The starting design is a 79-residue helical minibinder that sits against a bacterial DUF4440 domain-containing protein, mainly through its third helix.

Target sequence: MDTSNEAQVRELIASWTHAVRSKDRDALLACHTDDVVLFDVIPPLQIQGLEAYRQQWELFFAVDPGGPGSFELTDLHVSTGDTIAFAHALLKVAGSTARLTLGCRKLDGKWLIAHEHHSFSSK

Starting binder: MSEEEEYRRFVEENLLDPVREFLRENLGPEEAEEVYEKVKREILEDRVVFVKFFKAVHIEDEEERVRKLSKHVAEVRAR

Backbone model:
Amino acid sequence: MDTSNEAQVRELIASWTHAVRSKDRDALLACHTDDVVLFDVIPPLQIQGLEAYRQQWELFFAVDPGGPGSFELTDLHVSTGDTIAFAHALLKVAGSTARLTLGCRKLDGKWLIAHEHHSFSSK
Amino acid sequence: MSEEEEYRRFVEENLLDPVREFLRENLGPEEAEEVYEKVKREILEDRVVFVKFFKAVHIEDEEERVRKLSKHVAEVRAR
Repeated sequence: MDTSNEAQVRELIASWTHAVRSKDRDALLACHTDDVVLFDVIPPLQIQGLEAYRQQWELFFAVDPGGPGSFELTDLHVSTGDTIAFAHALLKVAGSTARLTLGCRKLDGKWLIAHEHHSFSSK
Repeated sequence: MSEEEEYRRFVEENLLDPVREFLRENLGPEEAEEVYEKVKREILEDRVVFVKFFKAVHIEDEEERVRKLSKHVAEVRAR
């Protein structure tokens, strides 16, 4: 495992969660590839591309208060190769705990999120 | 089962049914059904309402969940 790559992916994820807590749309989008795919906990079945990603997150921002503690990861594990990585964590948001999986790619020397999967366990 | 049918069942089981049960527990069965029909309509027609209720039903702490659901129901009833 390349510890430099793992550190970069962990920093990417930290930047992403900070952008969510800050409701910083530019920083949020900057963490992602242009062709990002999101599987959210709410419909639709999947969200493809940065514009659709932005619109889905505007819905989240409309209902979530934001700020410290509003979007926190625990138990974060990162597995990385040279150009592809994945990570998984528990996501504490809005008084609930979801499961998070991220797929990341290194493009032109920069790590970006290419896939996000948010889920709750079934009842 | 089609993707659309799978999503309808998901929404029913994970959102609408919990909301309905909350209403029955907090308003009694007859009033709960009247309020549920309005709340269901708003959930299905307004994505912001949908997200508010979806997040609220997944709140782990019972007291906070009841408080948030009560608030969202009151907001819908006022519309």

Along that helix, the binder's Arg47, Phe50, Val51, Lys52, Phe54, Lys55 and His58 face a largely nonpolar target surface that includes Val41, Ile42, Pro43, Leu59, Val63, Ala94 and Phe120. At either edge, binder Tyr7 rests on target Leu45, and binder Glu60 hydrogen-bonds to target Gly95 and Thr97.

Every structure and binding outcome here comes from prediction, with nothing measured. Each variant is compared with the parent, the best design so far, and all swaps are in the binder.

## Leucine at 3

What happens if Glu3, early in helix 1, changes to Leu? Predicted binding is weaker. Glu3 only grazes target Leu45, and a nonpolar neighbor might seem a better match, but the variant has no reliable bound position, so contacts cannot explain the loss. Glu3 stays.

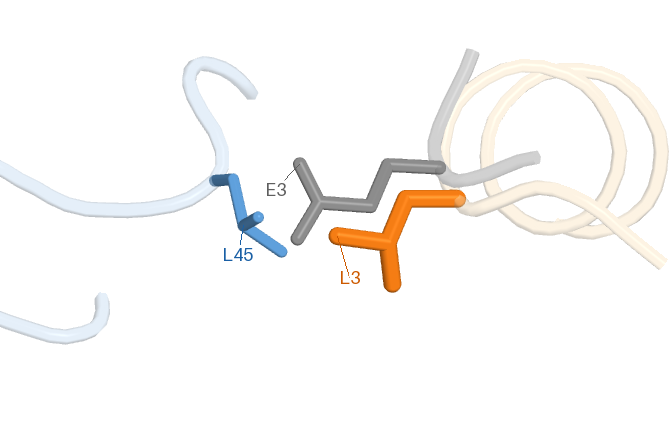
Glu3 to Leu, overlaid on the parent's pose near target Leu45, with the old side chain gray, the new one orange and the target blue. Each close-up shows one of several predicted models, with close polar atoms joined by dashes; the description keeps to bonds found in a majority of the models.

## Serine at 47

How does Arg47 to Ser, in helix 3, fare? It is expected to reduce affinity. Arginine hydrogen-bonds to the backbone of target Pro43 and lies against target Leu59. Serine is probably too short to do both, and the variant cannot be placed with confidence. Arg47 remains.

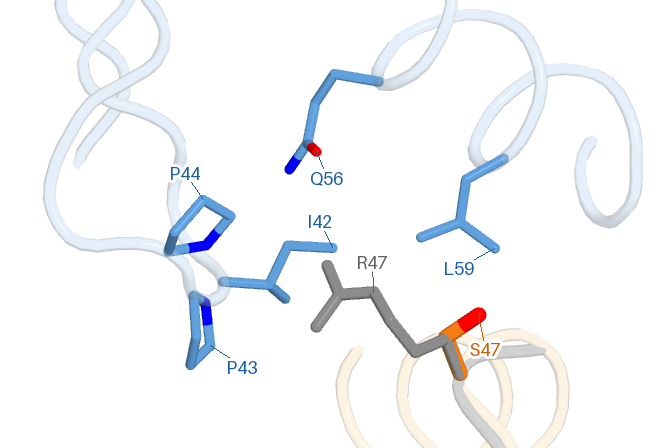
Arg47 to Ser, overlaid on the parent's pose near target Pro43 and Leu59.

## Proline at 47

And Arg47 to Pro? Computed binding goes down, again with an uncertain pose. Proline cannot donate a hydrogen bond and may strain the helix. Since serine also loses, the simpler inference is that this parent relies on arginine's reach. The parent stands.

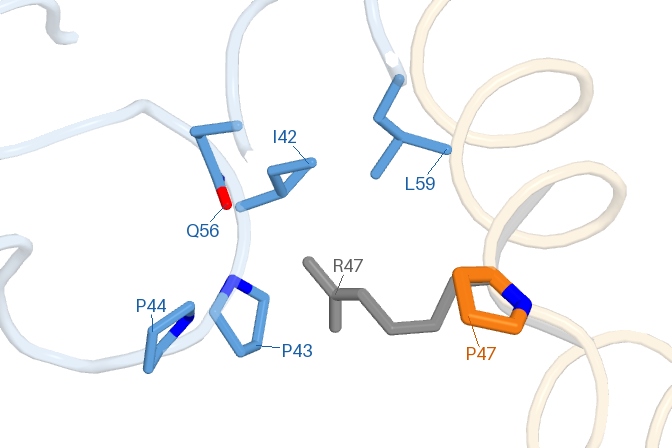
Arg47 to Pro, overlaid on the parent's pose near target Pro43 and Leu59.

## Positions 7 and 51

What about Tyr7 to Gly in helix 1 together with Val51 to Leu in helix 3? The pair is inferior by the score and is dropped. Glycine removes the ring that rests on target Leu45, while leucine adds bulk where valine meets target Val63. No dependable pose emerges, and either swap could be responsible.

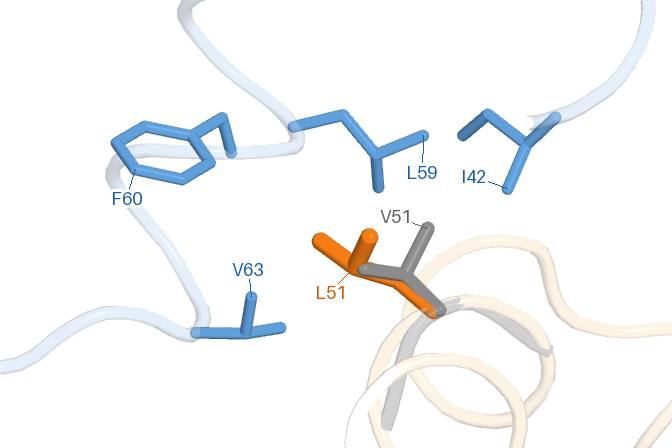
Val51 to Leu, overlaid on the parent's pose near target Leu59, Phe60 and Val63.

## Tryptophan at 14

What does Asn14 to Trp do in helix 1? Predicted binding is far stronger, and this variant becomes the parent. Asparagine just brushes target Lys123, and tryptophan makes no lasting contact with the target, so the contacts leave the gain unexplained. The large ring may help organize the binder's own helices, but that is conjecture.

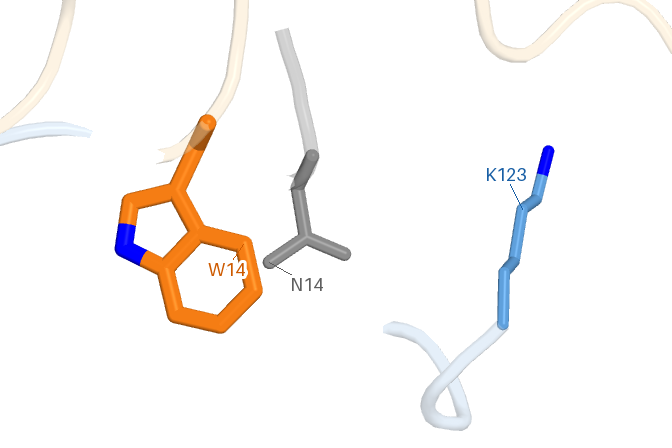
Asn14 to Trp, with target Lys123.

## Phenylalanine at 55

How does helix 3 respond to Lys55 to Phe? The swap is expected to enhance affinity and is carried forward. In the parent, lysine touches target Val63 and forms a salt bridge with target Asp64. Phenylalanine instead nestles against target Phe60, Ala94 and Phe120, and binder His58 gains a backbone hydrogen bond to target Ser96. Burying a ring among nonpolar groups apparently outweighs the lost charge pair.

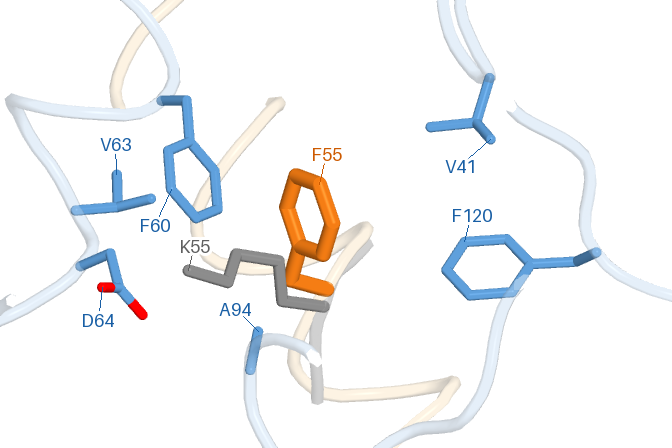
Lys55 to Phe, with target Phe60, Val63, Asp64, Ala94 and Phe120.

## Asparagine at 58

What follows from His58 to Asn, at the end of helix 3? Computed binding is about the same. Both residues lean on target Phe120 and make the backbone hydrogen bond to target Ser96, so the ring seems dispensable. His58 is retained.

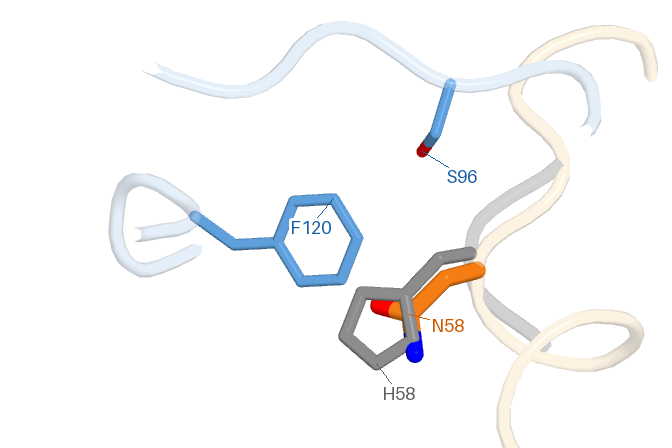
His58 to Asn, with target Ser96 and Phe120.

## Valine at 59

Does Ile59 to Val, in the following loop, matter? The variant is level with the parent by the score. Either side chain only skims target Ala94 and Gly95, so trimming one carbon probably costs little. Ile59 stays.

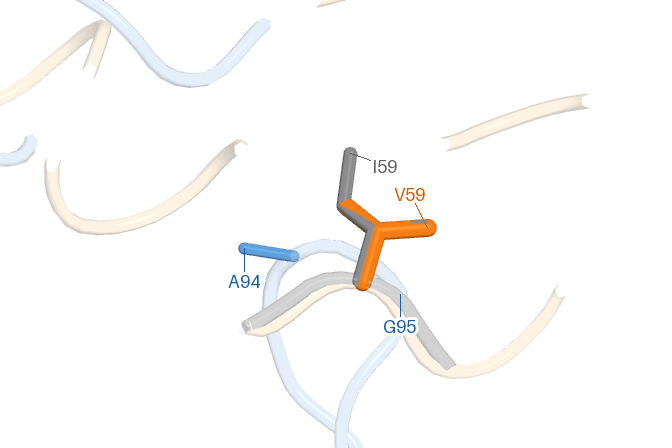
Ile59 to Val, with target Ala94 and Gly95.

## Arginine at 60

What if the loop's charge is reversed with Glu60 to Arg? The variant is expected to be a weaker binder. Glutamate pairs its backbone with target Gly95, lies against target Ser96, and hydrogen-bonds to both backbone and side chain of target Thr97. Arginine trades these for a hydrogen bond to target Ser121.

The neighbors shift too. Binder Phe55 leaves target Phe60 and picks up target Val93 and the Ser96 hydrogen bond that binder His58 loses, while binder Ile59 settles onto target Gly95. Glutamate, a hydrogen-bond acceptor, appears to hold this end in register, and it is kept.

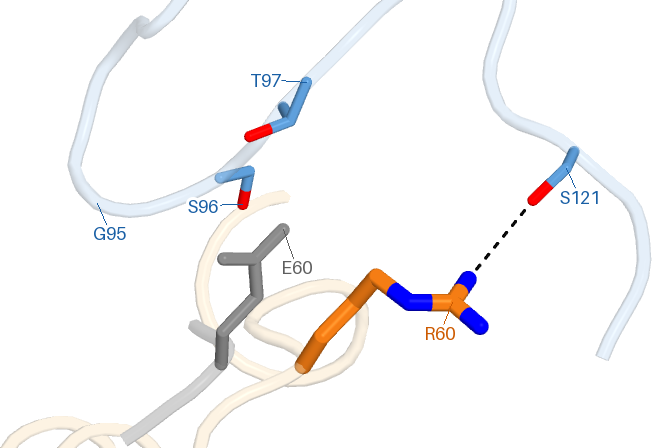
Glu60 to Arg, with target Gly95, Ser96, Thr97 and Ser121.

## Arginine at 52

How about Lys52 to Arg, in helix 3? Predicted binding hardly moves. Both long, positive side chains rest on target Val63, presumably through their hydrocarbon stems. The parent keeps Lys52.

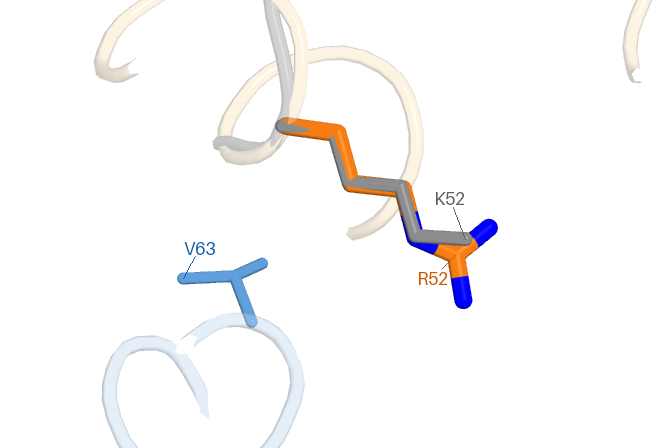
Lys52 to Arg, with target Val63.

## Threonine at 59

What comes of the more polar swap Ile59 to Thr? Expected affinity is essentially unchanged. Threonine brushes target Ala94 and Gly95 as isoleucine does, and a new hydrogen bond from binder Lys68 to the backbone of target Ala94 brings no evident benefit. The swap is not adopted.

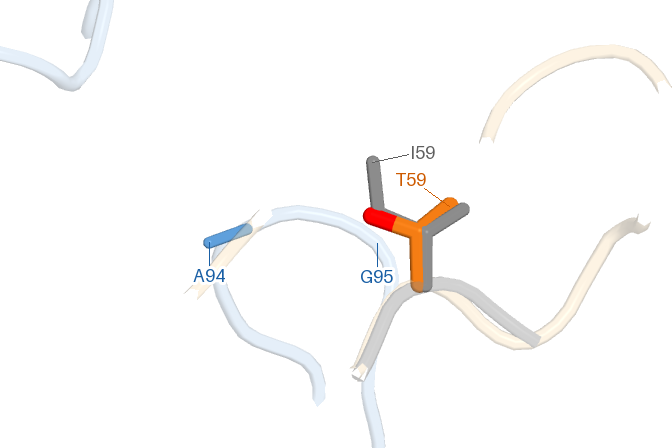
Ile59 to Thr, with target Ala94 and Gly95.

## Positions 3 and 18

What happens when Glu3 to Leu is combined with Pro18 to Asp, both in helix 1? Computed binding goes up, and both swaps enter the parent. Glu3 has no persistent target contact by this stage, whereas leucine sits on target Pro44. Binder Tyr7 also gains packing against target Pro43 and a hydrogen bond to its backbone.

Neither residue at 18 holds a contact with the target, though removing a proline may relax the helix. Leu3 alone lowered predicted binding in the starting design, so its effect may depend on context. Neither swap is tested alone in this parent, so the credit belongs to the pair.

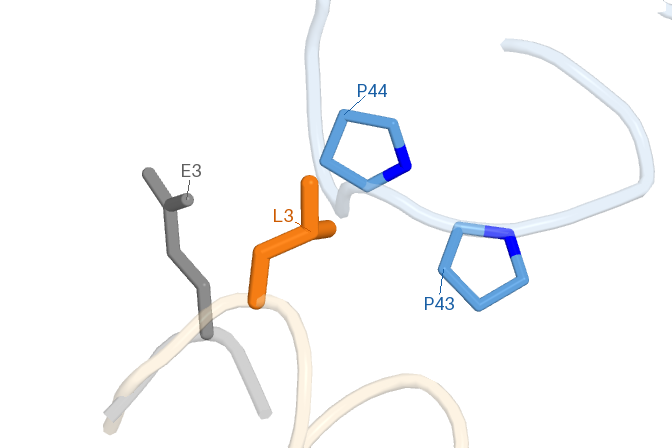
Glu3 to Leu, with target Pro43 and Pro44.

## Isoleucine at 73

Does Val73 to Ile, in helix 4, make a difference? By the score, the two are about equal. Neither residue engages the target consistently, which fits a conservative swap outside the interface. Val73 remains.

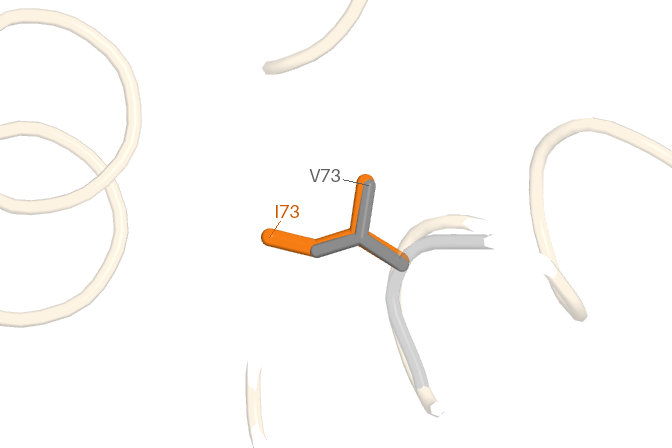
Val73 to Ile, with no target residue close enough to draw.

## Tyrosine at 55

What does adding a hydroxyl, Phe55 to Tyr, do? Predicted binding holds steady. Tyrosine meets the same target Phe60, Ala94 and Phe120, suggesting that the shared ring is what counts. Phe55 stays.

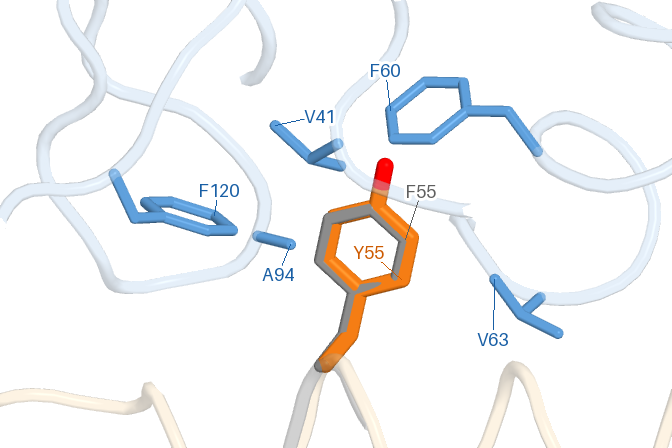
Phe55 to Tyr, with target Phe60, Ala94 and Phe120.

## Glutamine at 54

And next door, Phe54 to Gln? This is expected to reduce affinity. Phenylalanine fits against target Val41, Ile42 and Phe120, while glutamine barely reaches Ile42. A polar, flexible side chain likely leaves this greasy patch poorly covered, and Phe54 is retained.

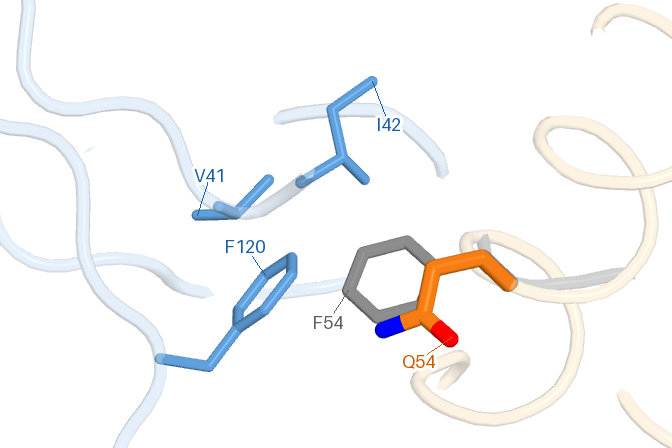
Phe54 to Gln, with target Val41, Ile42 and Phe120.

## Valine at 7

How does Tyr7 to Val fare in helix 1? Computed binding is much the same. Valine loses the hydrogen bond to target Pro43 but still packs against that residue. New contacts may compensate: binder Leu3 with target Pro43, binder Arg47 with target Leu59, and binder Val48 with target Ala62. The parent is unchanged.

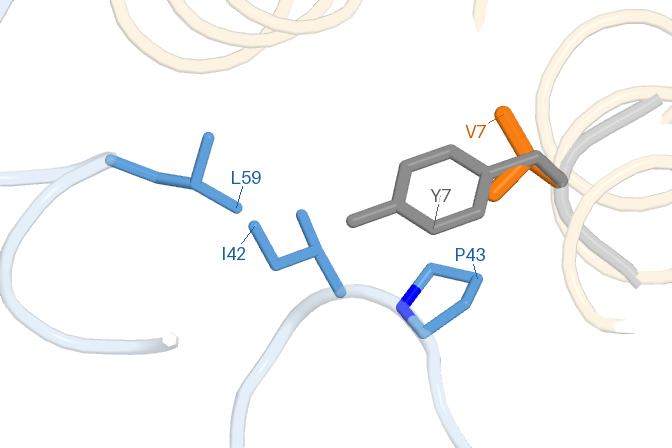
Tyr7 to Val, with target Ile42, Pro43 and Leu59.

## What this target wants

The best design carries Leu3, Trp14, Asp18 and Phe55. It is expected to be a far stronger binder than the start, and its interface is modelled with confidence.

Final binder: MSLEEEYRRFVEEWLLDDVREFLRENLGPEEAEEVYEKVKREILEDRVVFVKFFFAVHIEDEEERVRKLSKHVAEVRAR

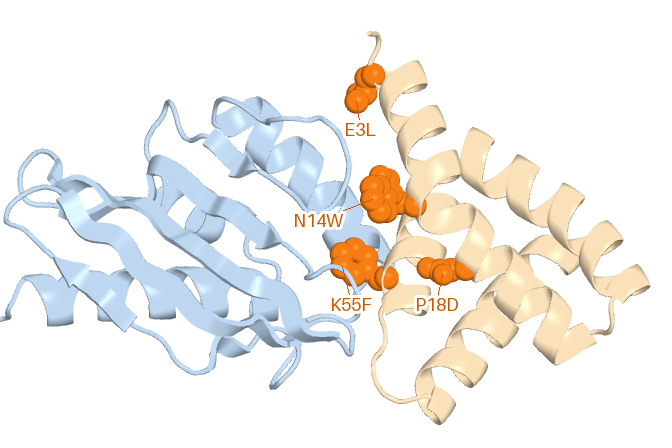
The final complex, with the target pale blue, the binder pale orange and the side chains changed from the start as orange spheres.

The predictions favor aromatic rings at the center: binder Phe54 against target Val41, Ile42 and Phe120, and Phe or Tyr at 55 against target Phe60, Ala94 and Phe120. Binder Phe50, Val51 and Lys52 extend this packing over target Ile42 and Val63. At one edge, binder Glu60 supplies hydrogen bonds to target Gly95 and Thr97. At the other, binder Leu3, Glu6, Tyr7 and Phe10 cover the target loop from Ile42 to Leu45.

The predictions also favor Trp14, despite its lack of steady target contact, and Leu3 with Asp18 as a pair. They tolerate Val at 7, Arg at 52, Asn at 58, Val or Thr at 59 and Ile at 73. They disfavor Gln at 54, Lys at 55, Arg at 60 and, at least in the starting design, Ser or Pro at 47 and Gly7 combined with Leu51.